# Reading a Minibinder Interface, One Substitution at a Time

The target was a sensory transduction regulator from Nocardioides, and the binder was a 63-residue minibinder made of three helices. Nobody measured binding here: the structures and the outcomes alike were computed by a structure prediction model.

Target sequence: MTEQDPAHRLLGLLADELHAADIPGWVLPPVGDAPAQLVVPIGDGDAPEEPTVLVCFLPGHDDPAVLQYMTVLDHDVPLAAVPTVARLLHLLNTNLVVTGFEVGETFSSVVFRHNQAVSVDPLDPAVVAWTLTMVAHAVVHYDALVAAACAGTEMAELSRSFAGIQAAIFAPDAPE

Starting design: MKELERKLARIYLILLFQNPAVKEIIKELKDGGDYEEVEEEYKKLVKEIMEENKDIIKKILKL

Backbone model:
């Protein structure tokens, strides 16, 4: 628990508060230029691949501080698929409360990244918990669709699949 | 400066958390593994990943 870095200490306090709310998490230390990370597995444990959300304070921001929430989606993104993936991600983002999905051309990866201005005196763990849940839900609901885009599925089919996923999410009595 | 710091945070997270060995460390923590053992394993792994990707990291930081 003792740390040399104020961000590391704040993430530790946050992890303790999240544990009190039954959200597991643990803090990985800073290593070189890699900042301290709060690692939060989000899910009910039934999914074959639970999302993991990485939380860190962005360096260089301290009043207000900026928390970054990030999930790296495990998909190879061929260069040829990038335009379609980017268009799909735009469609997804315009339909999310907490945004958003990104595709990085340099690393050819899809991430969900959200940056949040926060007070650290005090840091509100309920807001963080809510945000973590929103990030995890976005990733869980759309991961397969993103994978299809990365595999070369055309936008017309992706759009139809998106509509089906949204219909399933908002169905009043949808089974899990 | 701030743009570079943002790129560094994203770059490091992508490099680290795409790595299968880092994913195994996260699974070990989920399964109740010894935090101190996992922490030392993580530190060693991060140093290896950063060294393996040193040229890509330098290129991005210089550009």
């Amino acid at each position: 628990m003792t740390e040399q870095d104020p961000a590391h200490r704040l993430l530790g306090l946050l992890a303790d508060e999240l544990h009190a709310a039954d959200i597991p998490g643990w803090v990985l230390p800073p290593v070189g230029d890699a900042p301290a990370q709060l690692v939060v597995p989000i899910g009910d444990g039934d999914a074959p691949e639970e999302p993991t959300v990485l939380v860190c304070f962005l360096p260089g921001h301290d009043d207000p501080a900026v928390l970054q929430y990030m999930t790296v989606l495990d998909h190879d993104v061929p260069l040829a698929a990038v335009p379609t993936v980017a268009r799909l991600l735009h469609l997804l983002n315009t339909n999310l409360v907490v945004t958003g999905f990104e595709v990085g051309e340099t690393f050819s990866s899809v991430v969900f990244r959200h940056n949040q201005a926060v007070s650290v005196d005090p840091l509100d763990p309920a807001v963080v918990a809510w945000t973590l849940t929103m990030v995890a839900h976005a990733v869980v609901h759309y991961d397969a669709l993103v994978a299809a885009a990365c595999a070369g599925t055309e936008m017309a089919e992706l759009s139809r699949s998106f509509a089906g996923i949204q219909a399933a999410i908002f169905a009043p009595d949808a089974p899990e | 400066m701030k743009e570079l710091e943002r790129k560094l945070a994203r770059i490091y997270l992508i490099l680290l958390f795409q790595n299968p060995a880092v994913k195994e460390i996260i699974k070990e923590l989920k399964d109740g593994g010894d935090y101190e053992e996992v922490e030392e394993e993580y530190k060693k792994l991060v140093k290896e990943i950063m060294e393996e990707n040193k040229d890509i990291i330098k290129k991005i930081l210089k550009l």

In the modelled complex, helix 1 of the binder carried much of the interface. Its I11, I14 and L15 packed on the target's F107, L13 packed on Q37, L54 and M70, and F17 also packed on L54. R10 formed a salt bridge with the target's E102 but sat close to R113, which has the same charge. In helix 2, L29 and K30 packed on W26, and K30 paired with E50. In helix 3, Y35, E39, Y42, K43, V46 and K47 lined the target stretch from V27 to V31.

Each trial below made its substitutions in the best design so far, called the template. A substitution was carried forward only if its trial replaced the template.

## Trial 1: I14F and K30I

This trial changed I14 in helix 1 and K30 in helix 2. Together the substitutions were predicted to bind worse, so the starting design remained the template. I14 had packed on the target's F107 and V111, while K30 had packed on W26 and P41 and paired with E50. The model gave no trustworthy pose for the variant, so its new contacts are unknown. One possible reason is size: phenylalanine is bulkier than isoleucine and may not have fitted beside F107.

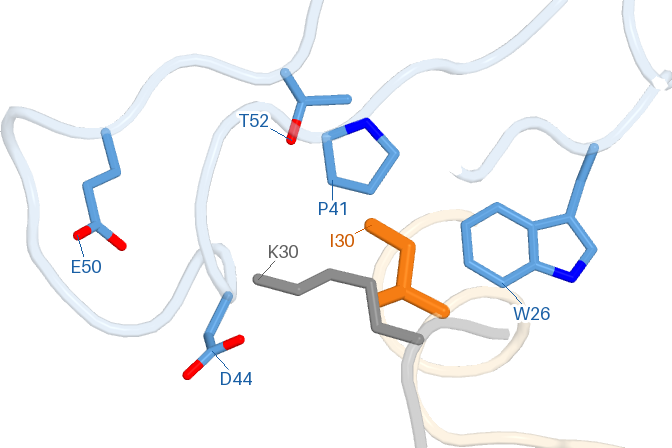
Close-up of K30I, with the old side chain gray, the new one orange and target residues including W26, P41 and E50 blue. The close-ups each come from a single predicted structure, whose polar contacts are dashed; only those that persist from model to model count as bonds in the text.

## Trial 2: L29I and Y42V

Here L29 in helix 2 became isoleucine and Y42 in helix 3 became valine. The pair was expected to reduce affinity greatly, and the template stayed as it was. L29 had packed on the target's W26, and Y42 on L28, P29 and V31. No reliable pose came out for the variant. Valine is much smaller than tyrosine and has no ring, so it probably covered less of that hydrophobic patch, though L29I may have contributed.

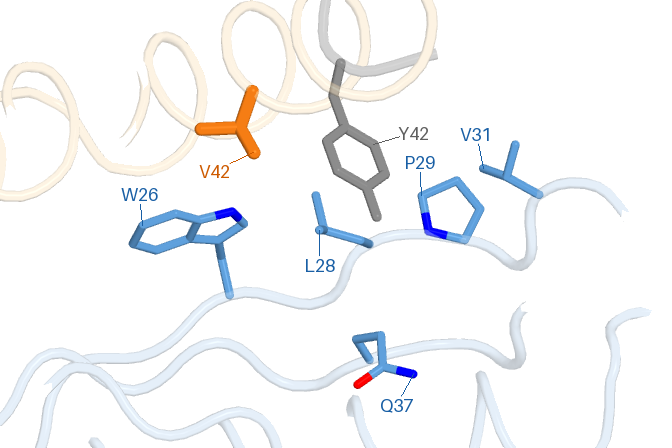
Close-up of Y42V beside target residues W26, L28, P29, V31 and Q37.

## Trial 3: E39A and Y42E

Both substitutions fell in helix 3. A large predicted loss followed, and the template was kept. E39 had packed on the target's P29, next to the patch of L28, P29 and V31 that Y42 covered. Again the model did not settle on a pose it trusted. Glutamate at position 42 would place a negative charge against hydrophobic side chains, a likely cost, but the trial cannot separate it from E39A.

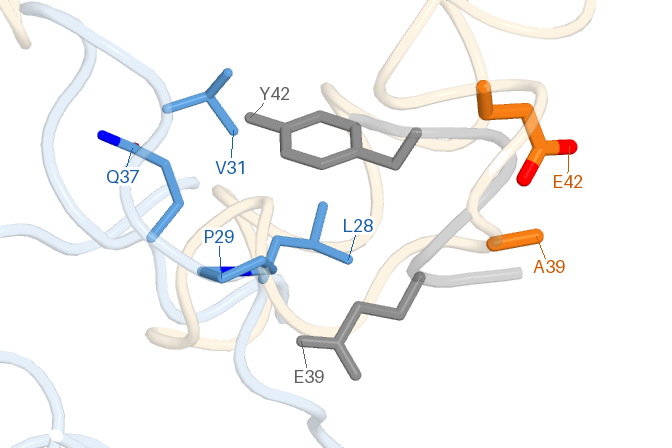
Y42E and E39A, laid onto the earlier design's pose, near target residues L28, P29, V31 and Q37.

## Trial 4: R10Q and K30T

R10 became glutamine and K30 became threonine. The variant scored about level with the template, which was not replaced. Two salt bridges disappeared, R10 with the target's E102 and K30 with E50. In exchange, Q10 formed H-bonds with Q68 and R113, and T30 still packed on W26 and P41. Elsewhere, Y12 lost its H-bond to D33, while A9 gained packing on P35 and P59. These gains and losses may have roughly cancelled.

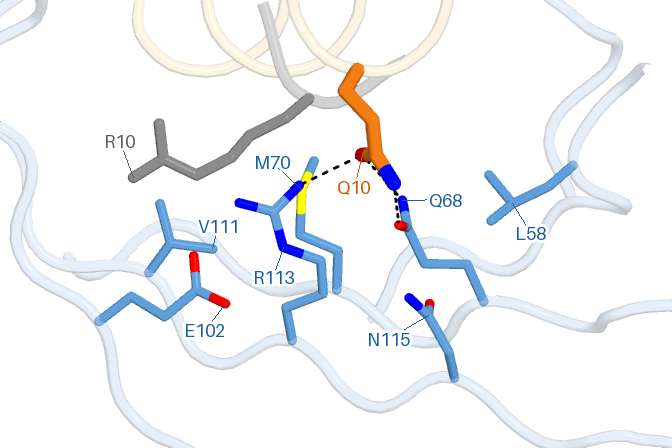
Close-up of R10Q with target residues Q68, M70, E102 and R113 among those drawn.

## Trial 5: A9Q and R10D

This trial placed glutamine at position 9 and aspartate at position 10, both in helix 1. The double variant was predicted to bind better and became the new template. A9 had hardly met the target, whereas Q9 packed on P35. R10 had paired with E102 while crowding the like-charged R113; D10 instead formed a salt bridge with R113. Swapping a repulsion for an attraction plausibly helped, although A9Q came along with it. The gain arrived even though Y35 lost its packing on V27 and I56 its packing on F107.

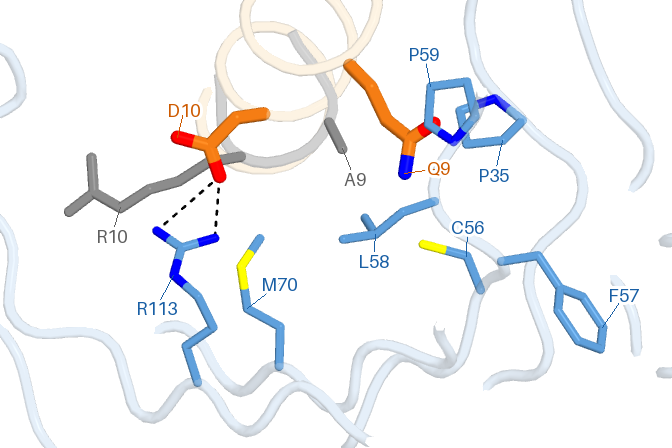
Close-up of R10D and A9Q near target residues P35, F57, P59, M70 and R113.

## Trial 6: Q9V and K43V

The new Q9 became valine, and K43 in helix 3 did too. No clear change was predicted, and the template stood. V9 kept the packing on the target's P35 and added P59. V43 held on to V31 but gave up P29. Position 9 seemed able to rest a hydrophobic side chain on the prolines about as well as a polar one.

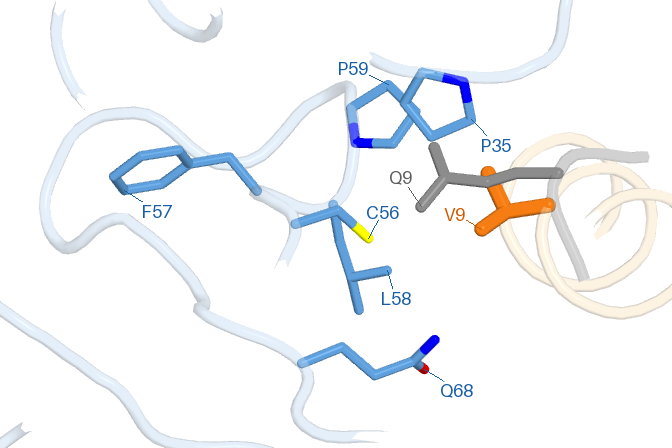
Close-up of Q9V with target residues P35, F57, L58 and P59 among those drawn.

## Trial 7: L15Q and Y42L

L15 in helix 1 became glutamine, and Y42 became leucine. By the score this variant was inferior to the template, which was retained. L15 had packed on the target's F107, but Q15 found no steady partner. L42 kept only a marginal touch on L28, having lost P29 and V31. A polar side chain facing F107 and a ringless one at position 42 could each have cost something; F17's new packing on M70 and T71 did not make up for it.

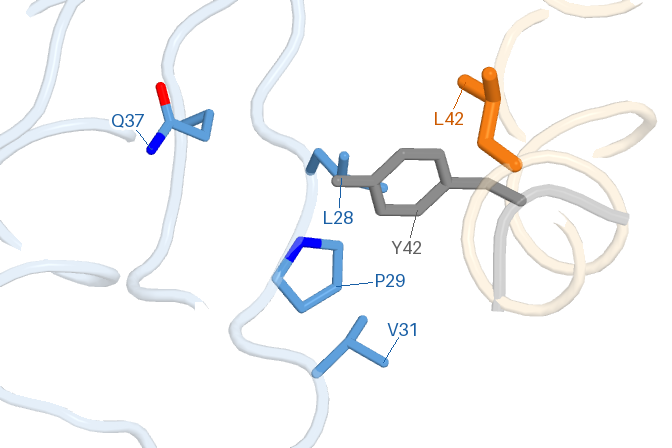
Close-up of Y42L beside target residues L28, P29, V31 and Q37.

## Trial 8: I14Y and Y42L

Y42L appeared again, now with tyrosine at position 14. The combination was predicted to impair binding severely, so the template did not change. I14 had been packing on the target's F107. The variant's pose was too uncertain to read. Tyrosine is larger than isoleucine and carries a polar hydroxyl, so it may have suited that spot poorly, as phenylalanine may have in trial 1.

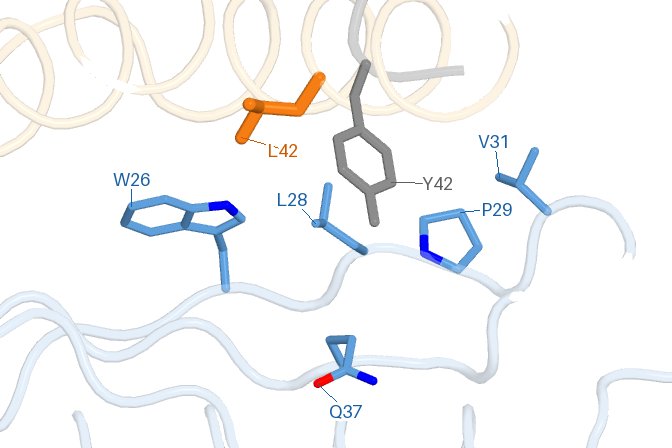
Close-up of Y42L with target residues W26, L28, P29, V31 and Q37.

## Trial 9: E5D and L29W

E5 in helix 1 was shortened to aspartate, and L29 in helix 2 was enlarged to tryptophan. Affinity was expected to fall, and the template was kept. Yet D5 still packed on the target's P59, and W29 packed on G25 and P41 as well as W26. K2 even gained an H-bond to the backbone of G60, while I26 lost its packing on T52. The contacts do not explain the loss, which is a useful warning that more contact need not mean a better score.

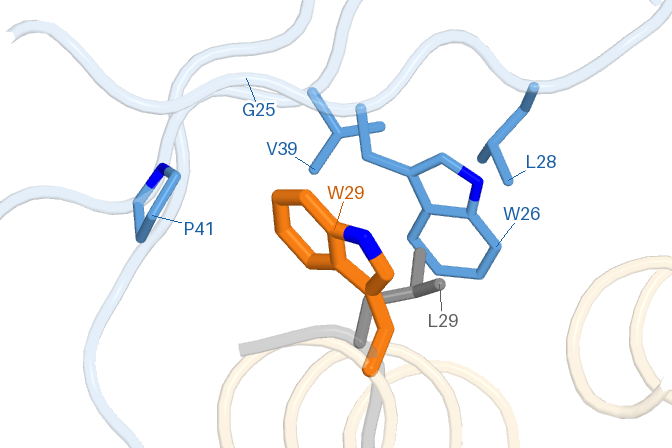
Close-up of L29W among target residues G25, W26, L28, V39 and P41.

## Trial 10: Q9L and V46S

Q9 became leucine and V46 in helix 3 became serine. The prediction was essentially unchanged, and the template remained. L9 packed on the target's A34 as well as P35, and S46 still packed on V31. K43 and K47 let go of V31, while Y35 regained V27. Position 9 again accepted a hydrophobic side chain without clear benefit.

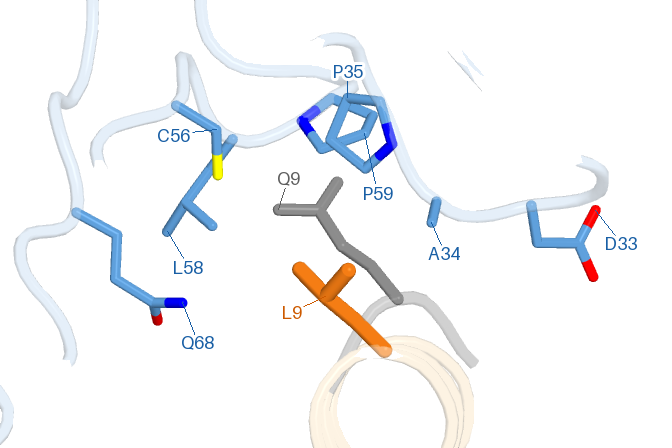
Close-up of Q9L with target residues A34, P35, L58 and P59 among those drawn.

## Trial 11: R6E and Y12Q

Two helix 1 residues changed: R6 to glutamate and Y12 to glutamine. The result was superior by the score, and this variant became the template. R6 had only grazed the target's P59; E6 packed on it and formed an H-bond with H61. Q12 kept the packing on D33 and A34 that Y12 had made. The new contact lies at position 6, which makes R6E the likelier contributor, but the two were not tested apart.

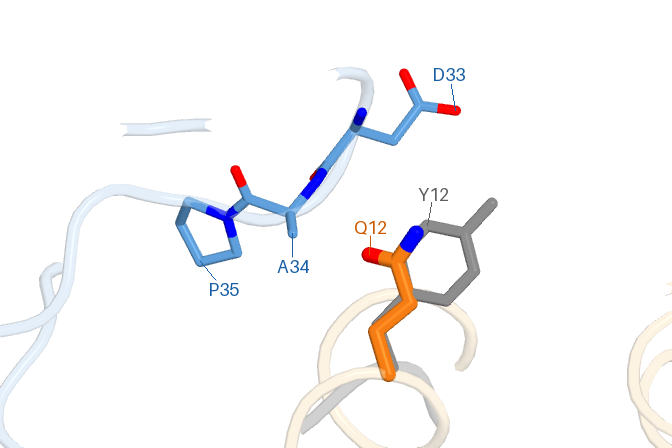
Close-up of Y12Q near target residues D33, A34 and P35.

## Trial 12: Q12N and L13D

Q12 was shortened to asparagine, and its neighbor L13 became aspartate. Binding was predicted to be far worse, and the template held. Q12 had packed on the target's D33 and A34, and L13 on P35, Q37 and M70. No dependable pose was obtained. Aspartate would bring a charge to a largely hydrophobic contact, so L13D is a plausible main cause, though Q12N is not cleared.

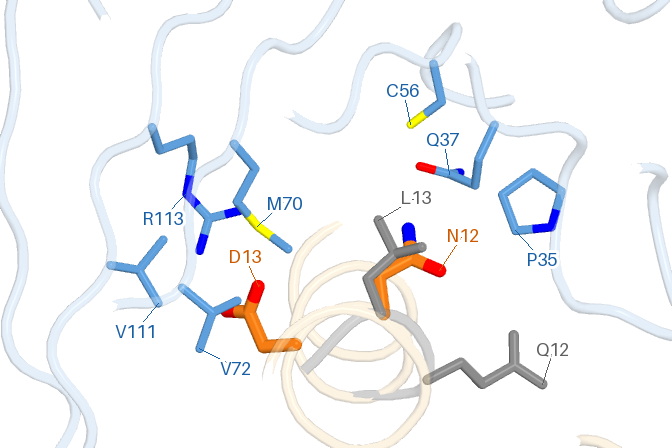
L13D and Q12N, laid onto the earlier design's pose, near target residues P35, Q37, M70 and V72.

## Trial 13: F17A and Q18K

F17 in helix 1 was cut back to alanine, and Q18 became lysine. The model predicted a large gain, and the variant became the template. F17 had packed on the target's L28, Q37, V39 and L54; A17 touched only V72, which K18 also packed on, as Q18 had. Elsewhere, three H-bonds appeared: K2 to the backbone of G60, Q9 to the backbone of F57, and Y42 to Q37. Removing the bulky ring may have freed Q37 for Y42, but the share owed to Q18K is unknown.

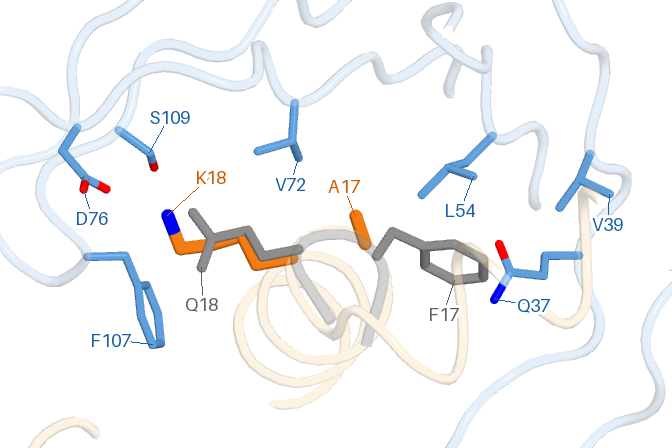
Close-up of F17A and Q18K near target residues Q37, V39, L54 and V72.

## Trial 14: E6Q and L13V

E6 lost its charge to become glutamine, and L13 was trimmed to valine. The pair was predicted to weaken binding, so the template was not replaced. Q6 made only slight contact with the target's L58, P59 and H61, without the H-bond E6 had made. V13 still packed on P35 and M70. Y42 also lost its H-bond to Q37, while K18 gained one to the backbone of F107. The weaker hold at position 6 may explain part of the drop.

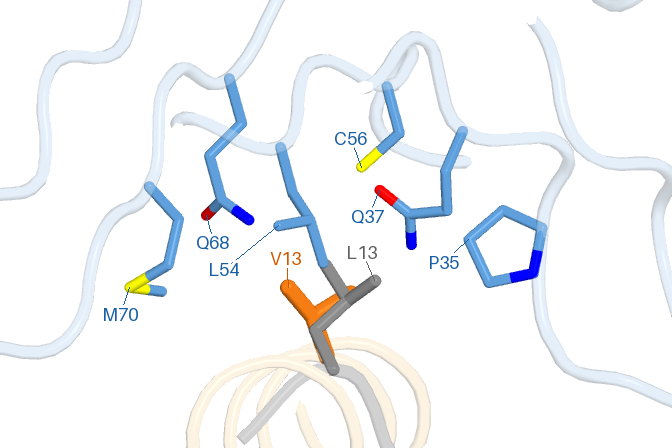
Close-up of L13V among target residues P35, Q37, L54, C56 and M70.

## Trial 15: E39L and K43D

In helix 3, E39 became leucine and K43 became aspartate. Neither a gain nor a loss stood out in the prediction, and the template was unchanged. L39 packed on the target's P29 just as E39 had. D43 made only faint contact with V31, and L8 and Q12 both lost D33. The charges at these two positions therefore seemed to matter little.

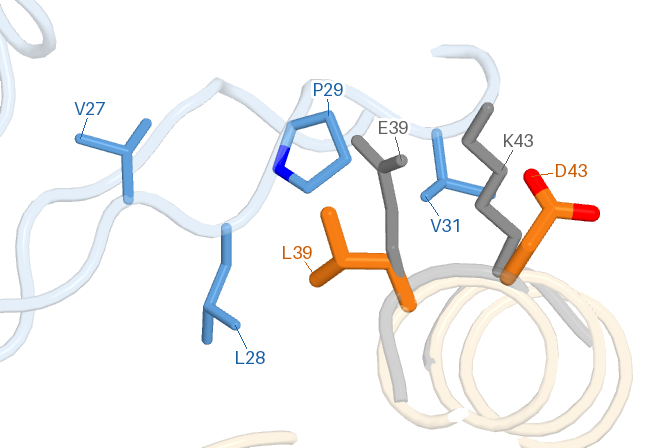
Close-up of E39L and K43D beside target residues V27, L28, P29 and V31.

## Trial 16: E6Y and Q9Y

Tyrosine replaced both E6 and Q9 in helix 1. This was predicted to bind worse than the template, which stayed in place. Y6 preserved the packing on the target's P59 and the H-bond with H61. Y9 packed on P35 and P59 but lost Q9's H-bond to the backbone of F57. That lost H-bond may account for some of the decline.

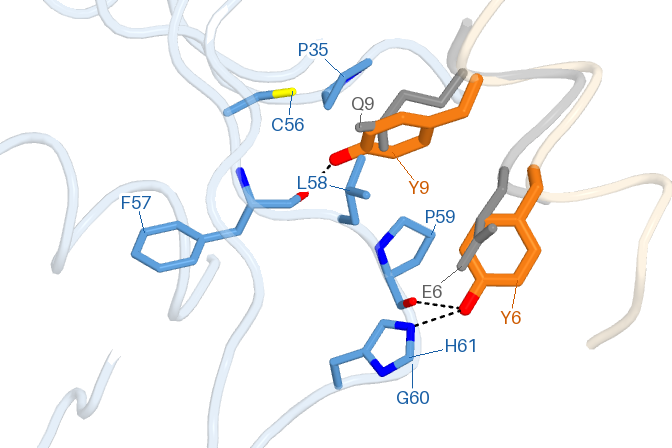
Close-up of Q9Y and E6Y with target residues P35, F57, P59 and H61 among those drawn.

## The final design

The best design was the template from trial 13. It carried R6E, A9Q, R10D, Y12Q, F17A and Q18K, and was predicted to bind far better than the starting design.

Final design: MKELEEKLQDIQLILLAKNPAVKEIIKELKDGGDYEEVEEEYKKLVKEIMEENKDIIKKILKL

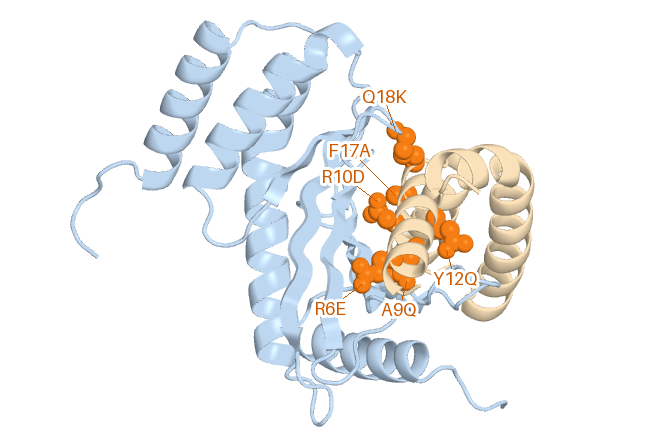
The whole final complex, with the target pale blue, the binder pale orange and the side chains that differ from the start shown as orange spheres.

## What this target wants from a binder

The predictions favor a hydrophobic helix 1 face against the target's F107, P35 and M70. Isoleucine at position 14 was preferred in both trials that put a larger aromatic there. Leucine suited positions 13 and 15; a charge at 13 or a polar side chain at 15 is best avoided, though each came with a second substitution.

In helix 3, Y42 was the most consistent anchor. Valine, glutamate and leucine all accompanied losses there, so the predictions favor a tyrosine over L28, P29 and V31. In helix 2, L29 over W26 is the safer choice, since neither isoleucine nor tryptophan came out well in company.

Charge and polarity mattered at the edges of this face. Aspartate at position 10 suited R113, and glutamate at position 6 suited the site around P59 and H61. At position 9, glutamine, valine and leucine scored alike at first, but tyrosine, tried after Q9 had gained its H-bond to F57, came with a loss. Position 17 appeared to want a small side chain, with the caveat that Q18K arrived alongside it.

Positions 39, 43 and 46 looked more forgiving: leucine at 39, valine or aspartate at 43, and serine at 46 made no clear difference. Position 30 tolerated threonine in one pairing, so its salt bridge with E50 may not be essential. The broad lesson is to keep the hydrophobic anchors, match charges to the target, and not assume that a larger side chain is a better one.